# Shaping a minibinder against a Brevibacterium homeodomain-like protein

The starting design is a 64-residue minibinder that lays two helices against a homeodomain-like domain-containing protein from Brevibacterium, possibly just one domain of it. All structures and binding effects here are computed, and none has been tested by experiment.

Target: MTDDKKRRGLFFNAFTGRGGDVSGEGSGGIREKLQAAFGTNRRGGVNTKAAAQRLGVSQRTVQRWVTESGKEKSRPSAKHLKSINQKSRQAATTKRGRRAIVKGLKPSIKRGKYVSIGAMQGPKKGGKDYFRDRDVTLPGPLSPDDTNMLLDAWAEGGDDAAMQQLRDLYGDRYLEDWDFGEIYDINLSDRP

Starting design: MDDDDEEILRRYMKQLMKVLKRNPKGNRKNDDDDDDDGFRAVLRNLFEEVAFFKFMKKEKKKET

Predicted complex (target, then binder):
């Protein structure tokens, strides 16, 4: 899996909580691709009603695609697999896809989120970086407004805009002139 | 050279004092344990960064 696809998945799942696969390729991972494209239900599984409606199939057909039982499990047709791959990728990679997801998330943001990042990260000074492998949680949660600003940055400008907002938040809340290299974990949560 | 390292250490020291001022323990006796754990984790990380930088500063002086 390429570094661009790893980063895409990391940001998508941190911001949306969908546990989705946004690679847009391969014949596997149907549950995770449907979660990415069409969202999750209250139990955290695939929103099969939304998936069925948007794919033009019955809800029972979607349920058979995601069942864990091998006897009742079915595979999407090549046509439907292509559509699933395209829509799962577009959920992360298009402004329209990201905006639609963030719009749906905002009503549930009653309290702000705690932010934690695992990365090569650290302060910079005088053309030098002090990057180390670190896991850094911001002191205290973001306000609901700051949480919404971070989500909006991702919706409008994608991963790069979210990254810049995170640099600014860490520089303001943790340590001046903070920056990131390779990121391997991002967590937005209701708890520290 | 060491001026940059000194500035980074100063930033860590400043942030450590800021976090200590913002979350005094006296008003959280019966409060949520999750907030206390988050606060303790941030303090531990900042103390460790300060200690690490002081060690690295001493090692650089030995080489010069």
């Amino acid at each position: 899996m390429t570094d661009d696809k790893k980063r895409r998945g990391l940001f998508f799942n941190a911001f949306t909580g969908r546990g989705g696969d946004v690679s847009g390729e391969g014949s596997g991972g149907i549950r995770e691709k449907l979660q990415a494209a069409f969202g999750t239900n209250r139990r955290g599984g695939v929103n099969t009603k939304a998936a069925a409606q948007r794919l033009g199939v019955s809800q029972r057909t979607v349920q058979r695609w995601v069942t864990e039982s091998g006897k009742e499990k079915s595979r999407p047709s090549a046509k439907h697999l292509k559509s699933i791959n395209q829509k799962s990728r577009q959920a992360a990679t298009t402004k329209r896809g990201r905006r639609a997801i963030v719009k749906g998330l905002k009503p549930s943001i009653k309290r702000g989120k705690y932010v934690s990042i695992g990365a090569m990260q650290g302060p910079k000074k005088g053309g030098k970086d002090y990057f180390r492998d670190r896991d850094v949680t911001l002191p205290g949660p973001l306000s609901p407004d700051d949480t919404n600003m971070l989500l909006d940055a991702w919706a409008e400008g994608g991963d790069d805009a979210a990254m810049q907002q995170l640099r600014d938040l860490y520089g303001d809340r943790y340590l001046e002139d903070w920056d990131f290299g390779e990121i391997y974990d991002i967590n937005l949560s209701d708890r520290p | 050279m060491d001026d940059d390292d000194e500035e980074i250490l100063r930033r860590y020291m400043k942030q450590l004092m800021k976090v200590l001022k913002r979350n005094p323990k006296g008003n959280r006796k019966n409060d949520d344990d999750d907030d206390d754990d988050g606060f303790r984790a941030v303090l531990r990380n900042l103390f460790e960064e300060v200690a690490f930088f002081k060690f690295m500063k001493k090692e650089k002086k030995k080489e010069t």

Helix 1 meets the target's P123, K125, K128, Y130 and the stretch from R173 to D177. Helix 2 reaches target Y114, R132, R134, P139 and P192. Each design is compared with the baseline, the best so far. Swaps are always in the binder.

## 1. V19F + F39Y

V19 in helix 1 and F39 in helix 2 have no lasting hold on the target. What do larger side chains do there?

Prediction: The modelled interaction gets weaker, with no reliable placement of the binder. The contacts do not explain why.

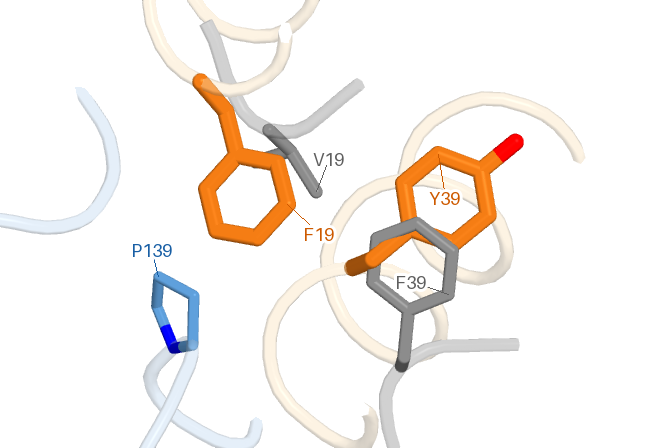
V19F + F39Y near target P139, with old side chains gray, new ones orange and target residues blue. Each close-up shows one of several predicted models, with close polar atoms joined by dashes; the text follows the consensus of the predictions, so the two can differ.

## 2. D5S + F53A

D5 in helix 1 forms a salt bridge with target K128 and a hydrogen bond with target Y130, which F53 in helix 2 also touches. What if both shrink?

Prediction: The pair is strongly deleterious, and the binding mode becomes uncertain. Losing the charge, the ring or both may be responsible.

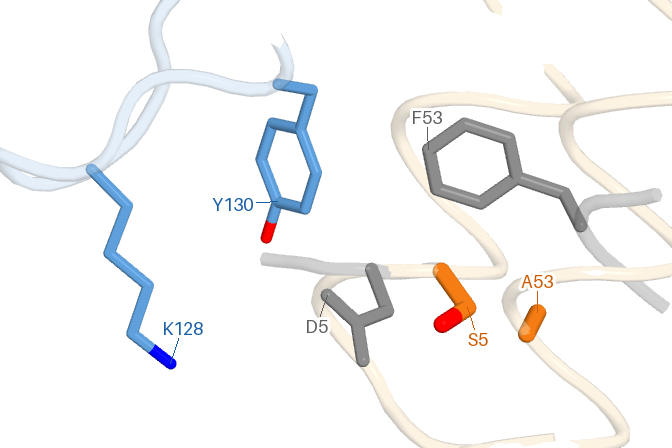
D5S + F53A with target K128 and Y130.

## 3. E49D

E49 in helix 2 pairs with target R132 and R134. How does a shorter acid fare?

Prediction: The modelled interaction gets stronger, and this becomes the baseline. D49 keeps its salt bridges and hydrogen-bonds to target Y174. Across the interface, binder Y12 gains target P123 and W178, while helix 1 loses some hydrogen bonds to the target backbone. The shorter reach may let the binder seat better.

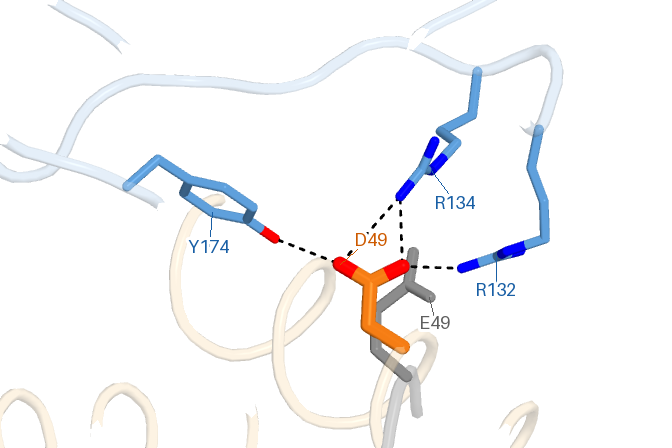
E49D with target R132, R134 and Y174.

## 4. D49W

Now D49 engages target R132, R134 and Y174. What happens with tryptophan in its place?

Prediction: Predicted affinity falls sharply, and no dependable complex emerges. A bulky, neutral ring probably cannot replace a compact acid between arginines.

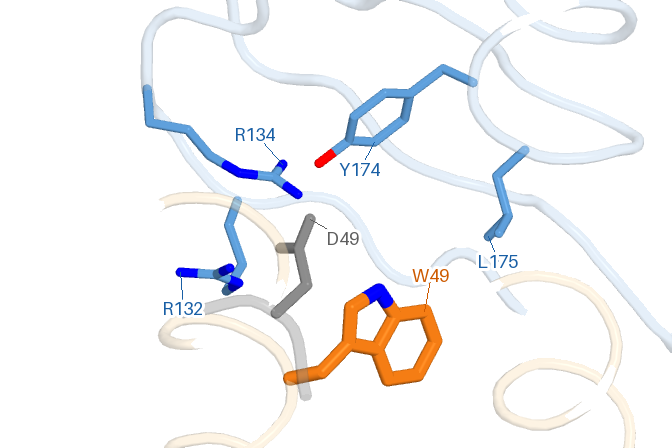
D49W, laid onto the earlier design's pose, with target R132, R134, Y174 and L175.

## 5. D34V

In the baseline, D34 in helix 2 lies against target P192 and forms a salt bridge with target R191. How does valine compare?

Prediction: It is inferior by the score. V34 makes no persistent contact, suggesting that the acid helps secure this end of the helix.

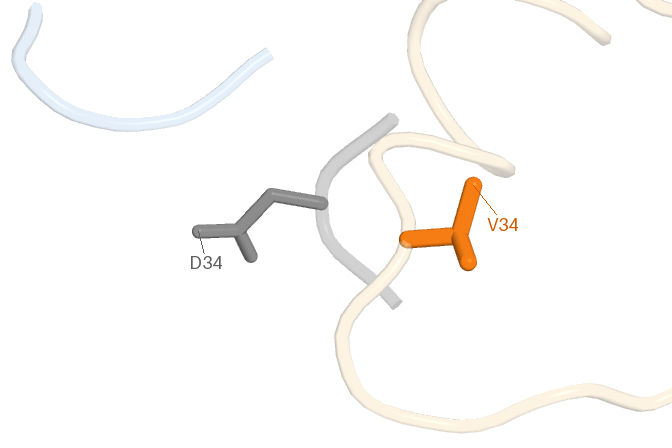
D34V, with the old binder laid onto the new pose and no target residue close enough to draw.

## 6. E7Q

E7 in helix 1 rests against target K125. What follows from keeping its shape but removing its charge?

Prediction: The swap is strongly deleterious and leaves the pose uncertain. E7 has no modelled salt bridge, so contacts alone do not explain this; longer-range attraction to the lysine may matter.

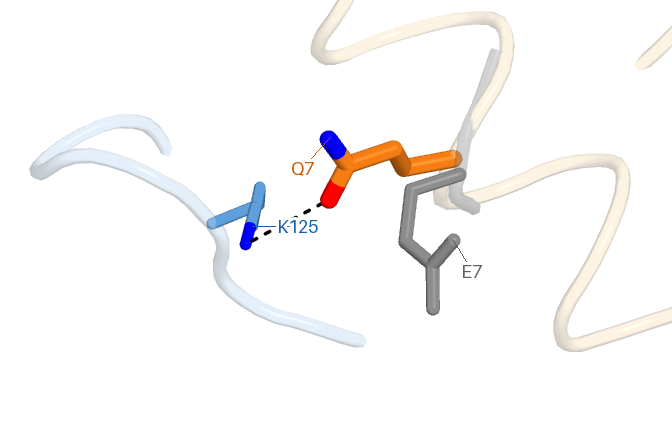
E7Q with target K125.

## 7. Y12F + A41L

Y12 in helix 1 nestles against target P123, L175 and W178, while A41 in helix 2 grazes target T137. What if both become more hydrophobic?

Prediction: Predicted affinity rises, and both swaps enter the baseline. F12 keeps the same partners, and L41 reaches target P192. A nonpolar ring may suit that greasy patch, or leucine may add useful packing; the effects cannot be separated.

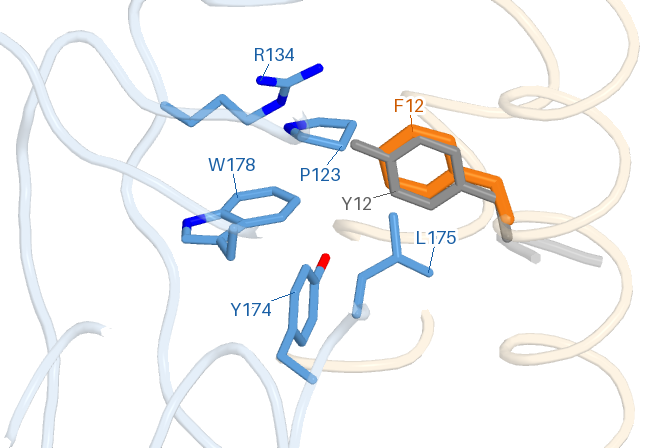
Y12F with target P123, R134, Y174, L175 and W178.

## 8. D35V + G38S + F39Y

In helix 2, D35 hydrogen-bonds to target Y114, G38 skims target P192, and F39 brushes target P139. What does changing all three do?

Prediction: The design is superior by the score and becomes the baseline. V35 bonds to Y114 through its backbone, and Y39 settles against P139. S38 touches Y114 and P192 and hydrogen-bonds to the backbone of target G140, while binder L41 now meets target T137. A snugger fit is plausible, though no single swap can take the credit. Evidently F39Y, also in design 1, is acceptable in this setting.

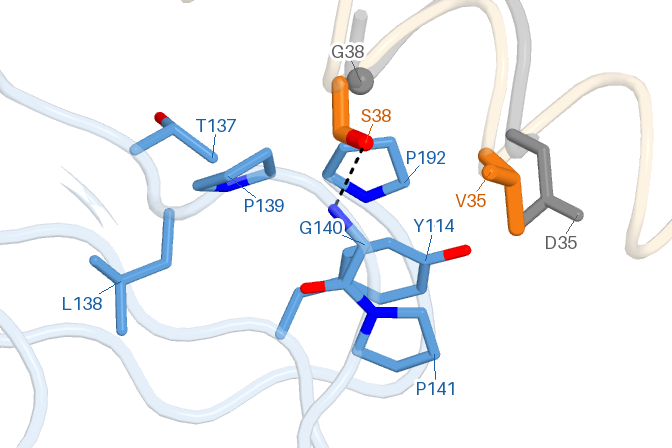
G38S + D35V with target Y114, T137, L138, P139, G140, P141 and P192.

## 9. I8V + M17V + F52H

In helix 1, I8 touches target P123, K125 and Y130, while M17 has no regular partner. F52 in helix 2 leans on target R132. How do smaller residues perform?

Prediction: The combination is neutral, so the baseline stays. V8 loses only P123, V17 remains unengaged, and H52 still meets R132, which may preserve enough packing.

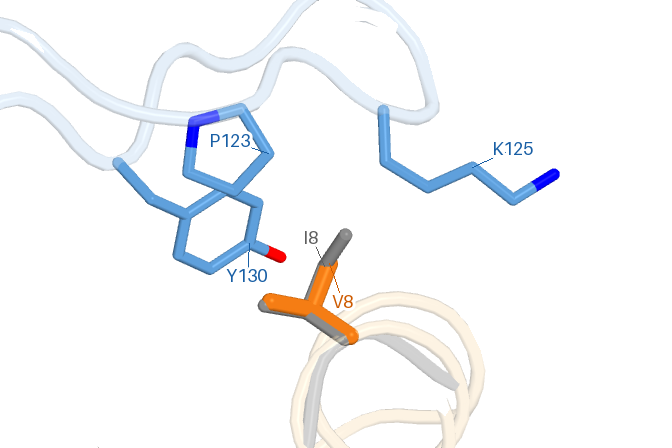
I8V with target P123, K125 and Y130.

## 10. R11Y + Q15K

In helix 1, R11 forms salt bridges with target E176 and D177, though it sits near the like-charged target K125. Q15 hydrogen-bonds to the backbone of target Y174. What if the positive charge moves from position 11 to 15?

Prediction: The modelled interaction gets much weaker. Y11 touches target L175 and K15 touches Y174, but the salt bridges and hydrogen bond vanish, probably at a cost that packing cannot repay.

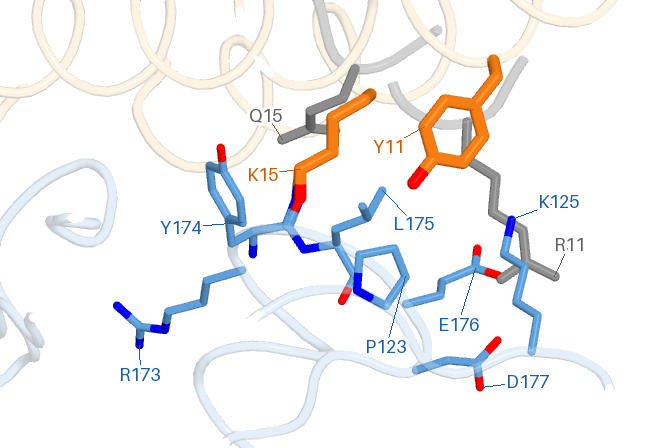
R11Y + Q15K with target P123, K125, R173, Y174, L175, E176 and D177.

## 11. I8V + P24E + F52H

I8 again starts against target P123, K125 and Y130, and F52 against target R132. P24, in the binder's loop, is unengaged. Does an acid there change things?

Prediction: Predicted affinity holds about level. E24 finds no steady partner, and V8 and H52 behave as before, so little changes at the interface.

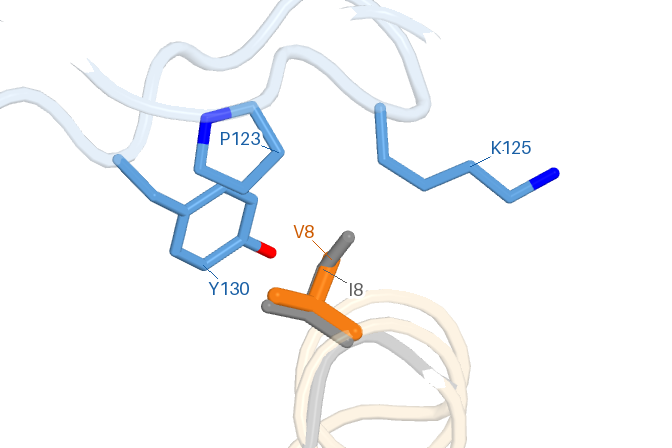
I8V with target P123, K125 and Y130.

## 12. R11M + D34G + V42A

R11 pairs with target E176 and D177, and D34 with target R191. V42 in helix 2 contacts target P139 and Y174. What comes of removing both charges and trimming the valine?

Prediction: Predicted affinity falls. M11 keeps its packing without salt bridges, G34 disengages, and A42 retains only P139. Any of these losses could contribute, and new contacts by binder Q15 and V19 apparently do not compensate.

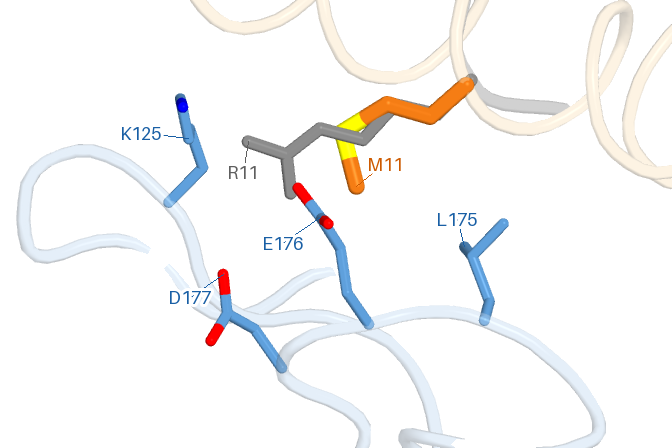
R11M with target K125, L175, E176 and D177.

## 13. I8V

I8 spans target P123, K125 and Y130. What does valine do on its own?

Prediction: The swap is neutral. V8 keeps K125 and Y130, suggesting that its reach to P123 is dispensable.

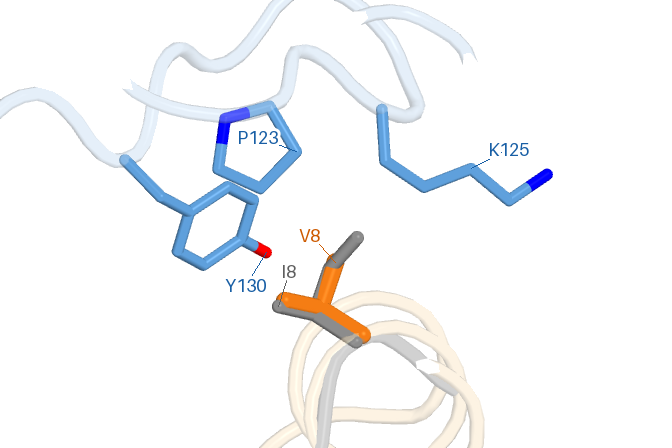
I8V with target P123, K125 and Y130.

## 14. F12T + L41H + F52W

F12 fits against target P123, L175 and W178, L41 against target T137, and F52 against target R132. How does rearranging the rings turn out?

Prediction: The design is inferior by the score. H41 and W52 keep their partners, but T12 only grazes L175, and binder S38 loses target P192. The vacated hydrophobic patch is a likely, though unproven, cause.

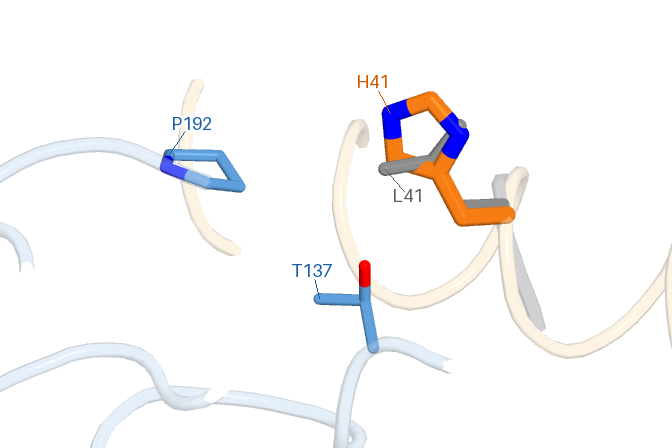
L41H with target T137 and P192.

## 15. I8W + L41E + D49Q

I8 adjoins target P123, K125 and Y130, L41 touches target T137, and D49 pairs with target R132 and R134. What about more bulk at 8, an acid at 41 and an amide at 49?

Prediction: The modelled interaction gets far weaker, with no trustworthy pose. Losing the charge at 49 would fit design 4, but crowding at 8 or the new acid could also matter.

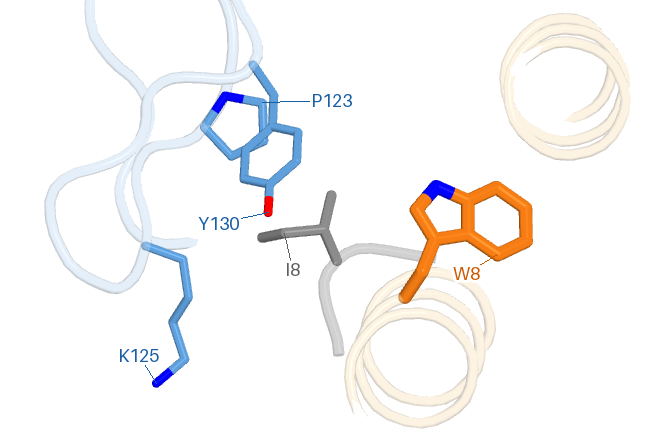
I8W, laid onto the earlier design's pose, with target P123, K125 and Y130.

## 16. D2I + F52H

D2, near the binder's N-terminus, lightly brushes target K128 and Y130, while F52 contacts target R132. What do isoleucine and histidine bring?

Prediction: The score is essentially unchanged. I2 has no lasting contact and H52 keeps R132, so D2's light touch seems to count for little.

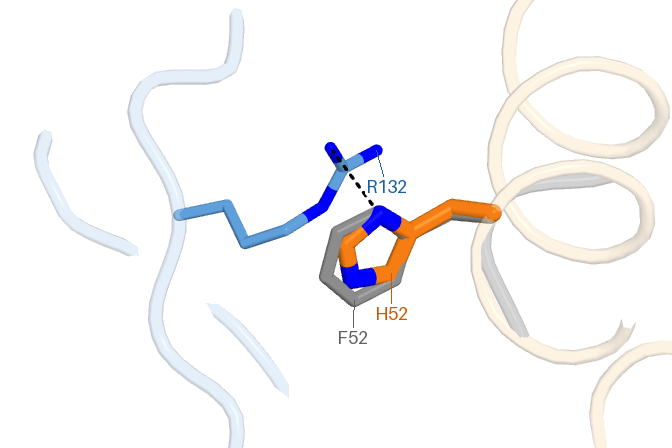
F52H with target R132.

## 17. F52H

F52 lies against target R132. What does histidine alone do?

Prediction: It is neutral, and the baseline stands. Either flat ring can apparently rest against the arginine.

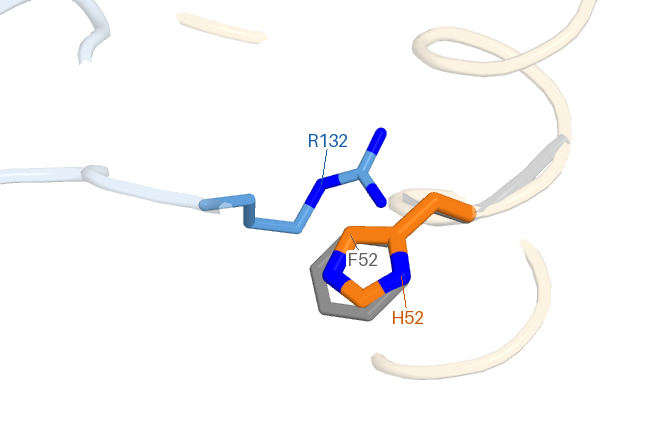
F52H with target R132.

## What this target wants

The best is design 8, carrying Y12F + D35V + G38S + F39Y + A41L + E49D. It is far superior to the start by the score, with a confidently modelled interface.

Final design: MDDDDEEILRRFMKQLMKVLKRNPKGNRKNDDDDVDDSYRLVLRNLFEDVAFFKFMKKEKKKET

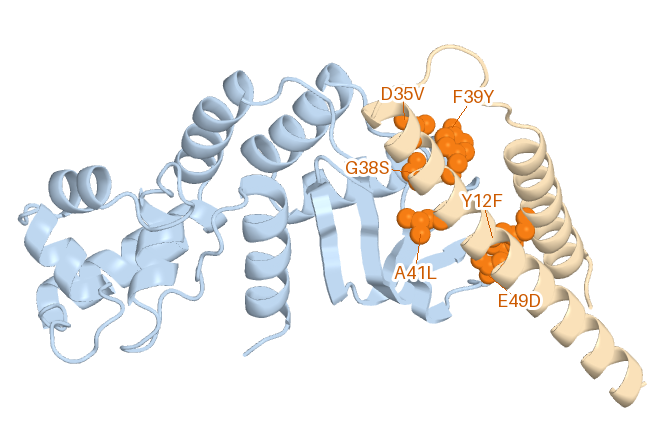
The final complex, with the target pale blue, the binder pale orange and side chains that differ from the start as orange spheres.

The predictions favor matching the target's charges. The clearest cases are binder acids at 49 (preferably aspartate) for target R132 and R134, at 34 for target R191, and at 7 beside target K125. Combined swaps also support keeping binder R11 for target E176 and D177, Q15 for the backbone of target Y174, and D5 and F53 around target Y130.

For packing, they favor an aromatic at binder position 12 against target P123, L175 and W178, and isoleucine or valine at 8. Binder V35, S38, Y39, L41 and V42 work as a group along target Y114, T137 to G140 and P192. Position 52 accepts phenylalanine or histidine, while 2, 17 and 24 appear tolerant.

They argue against neutralizing the key charges, putting tryptophan at 49 and, less certainly, shrinking the ring at 12.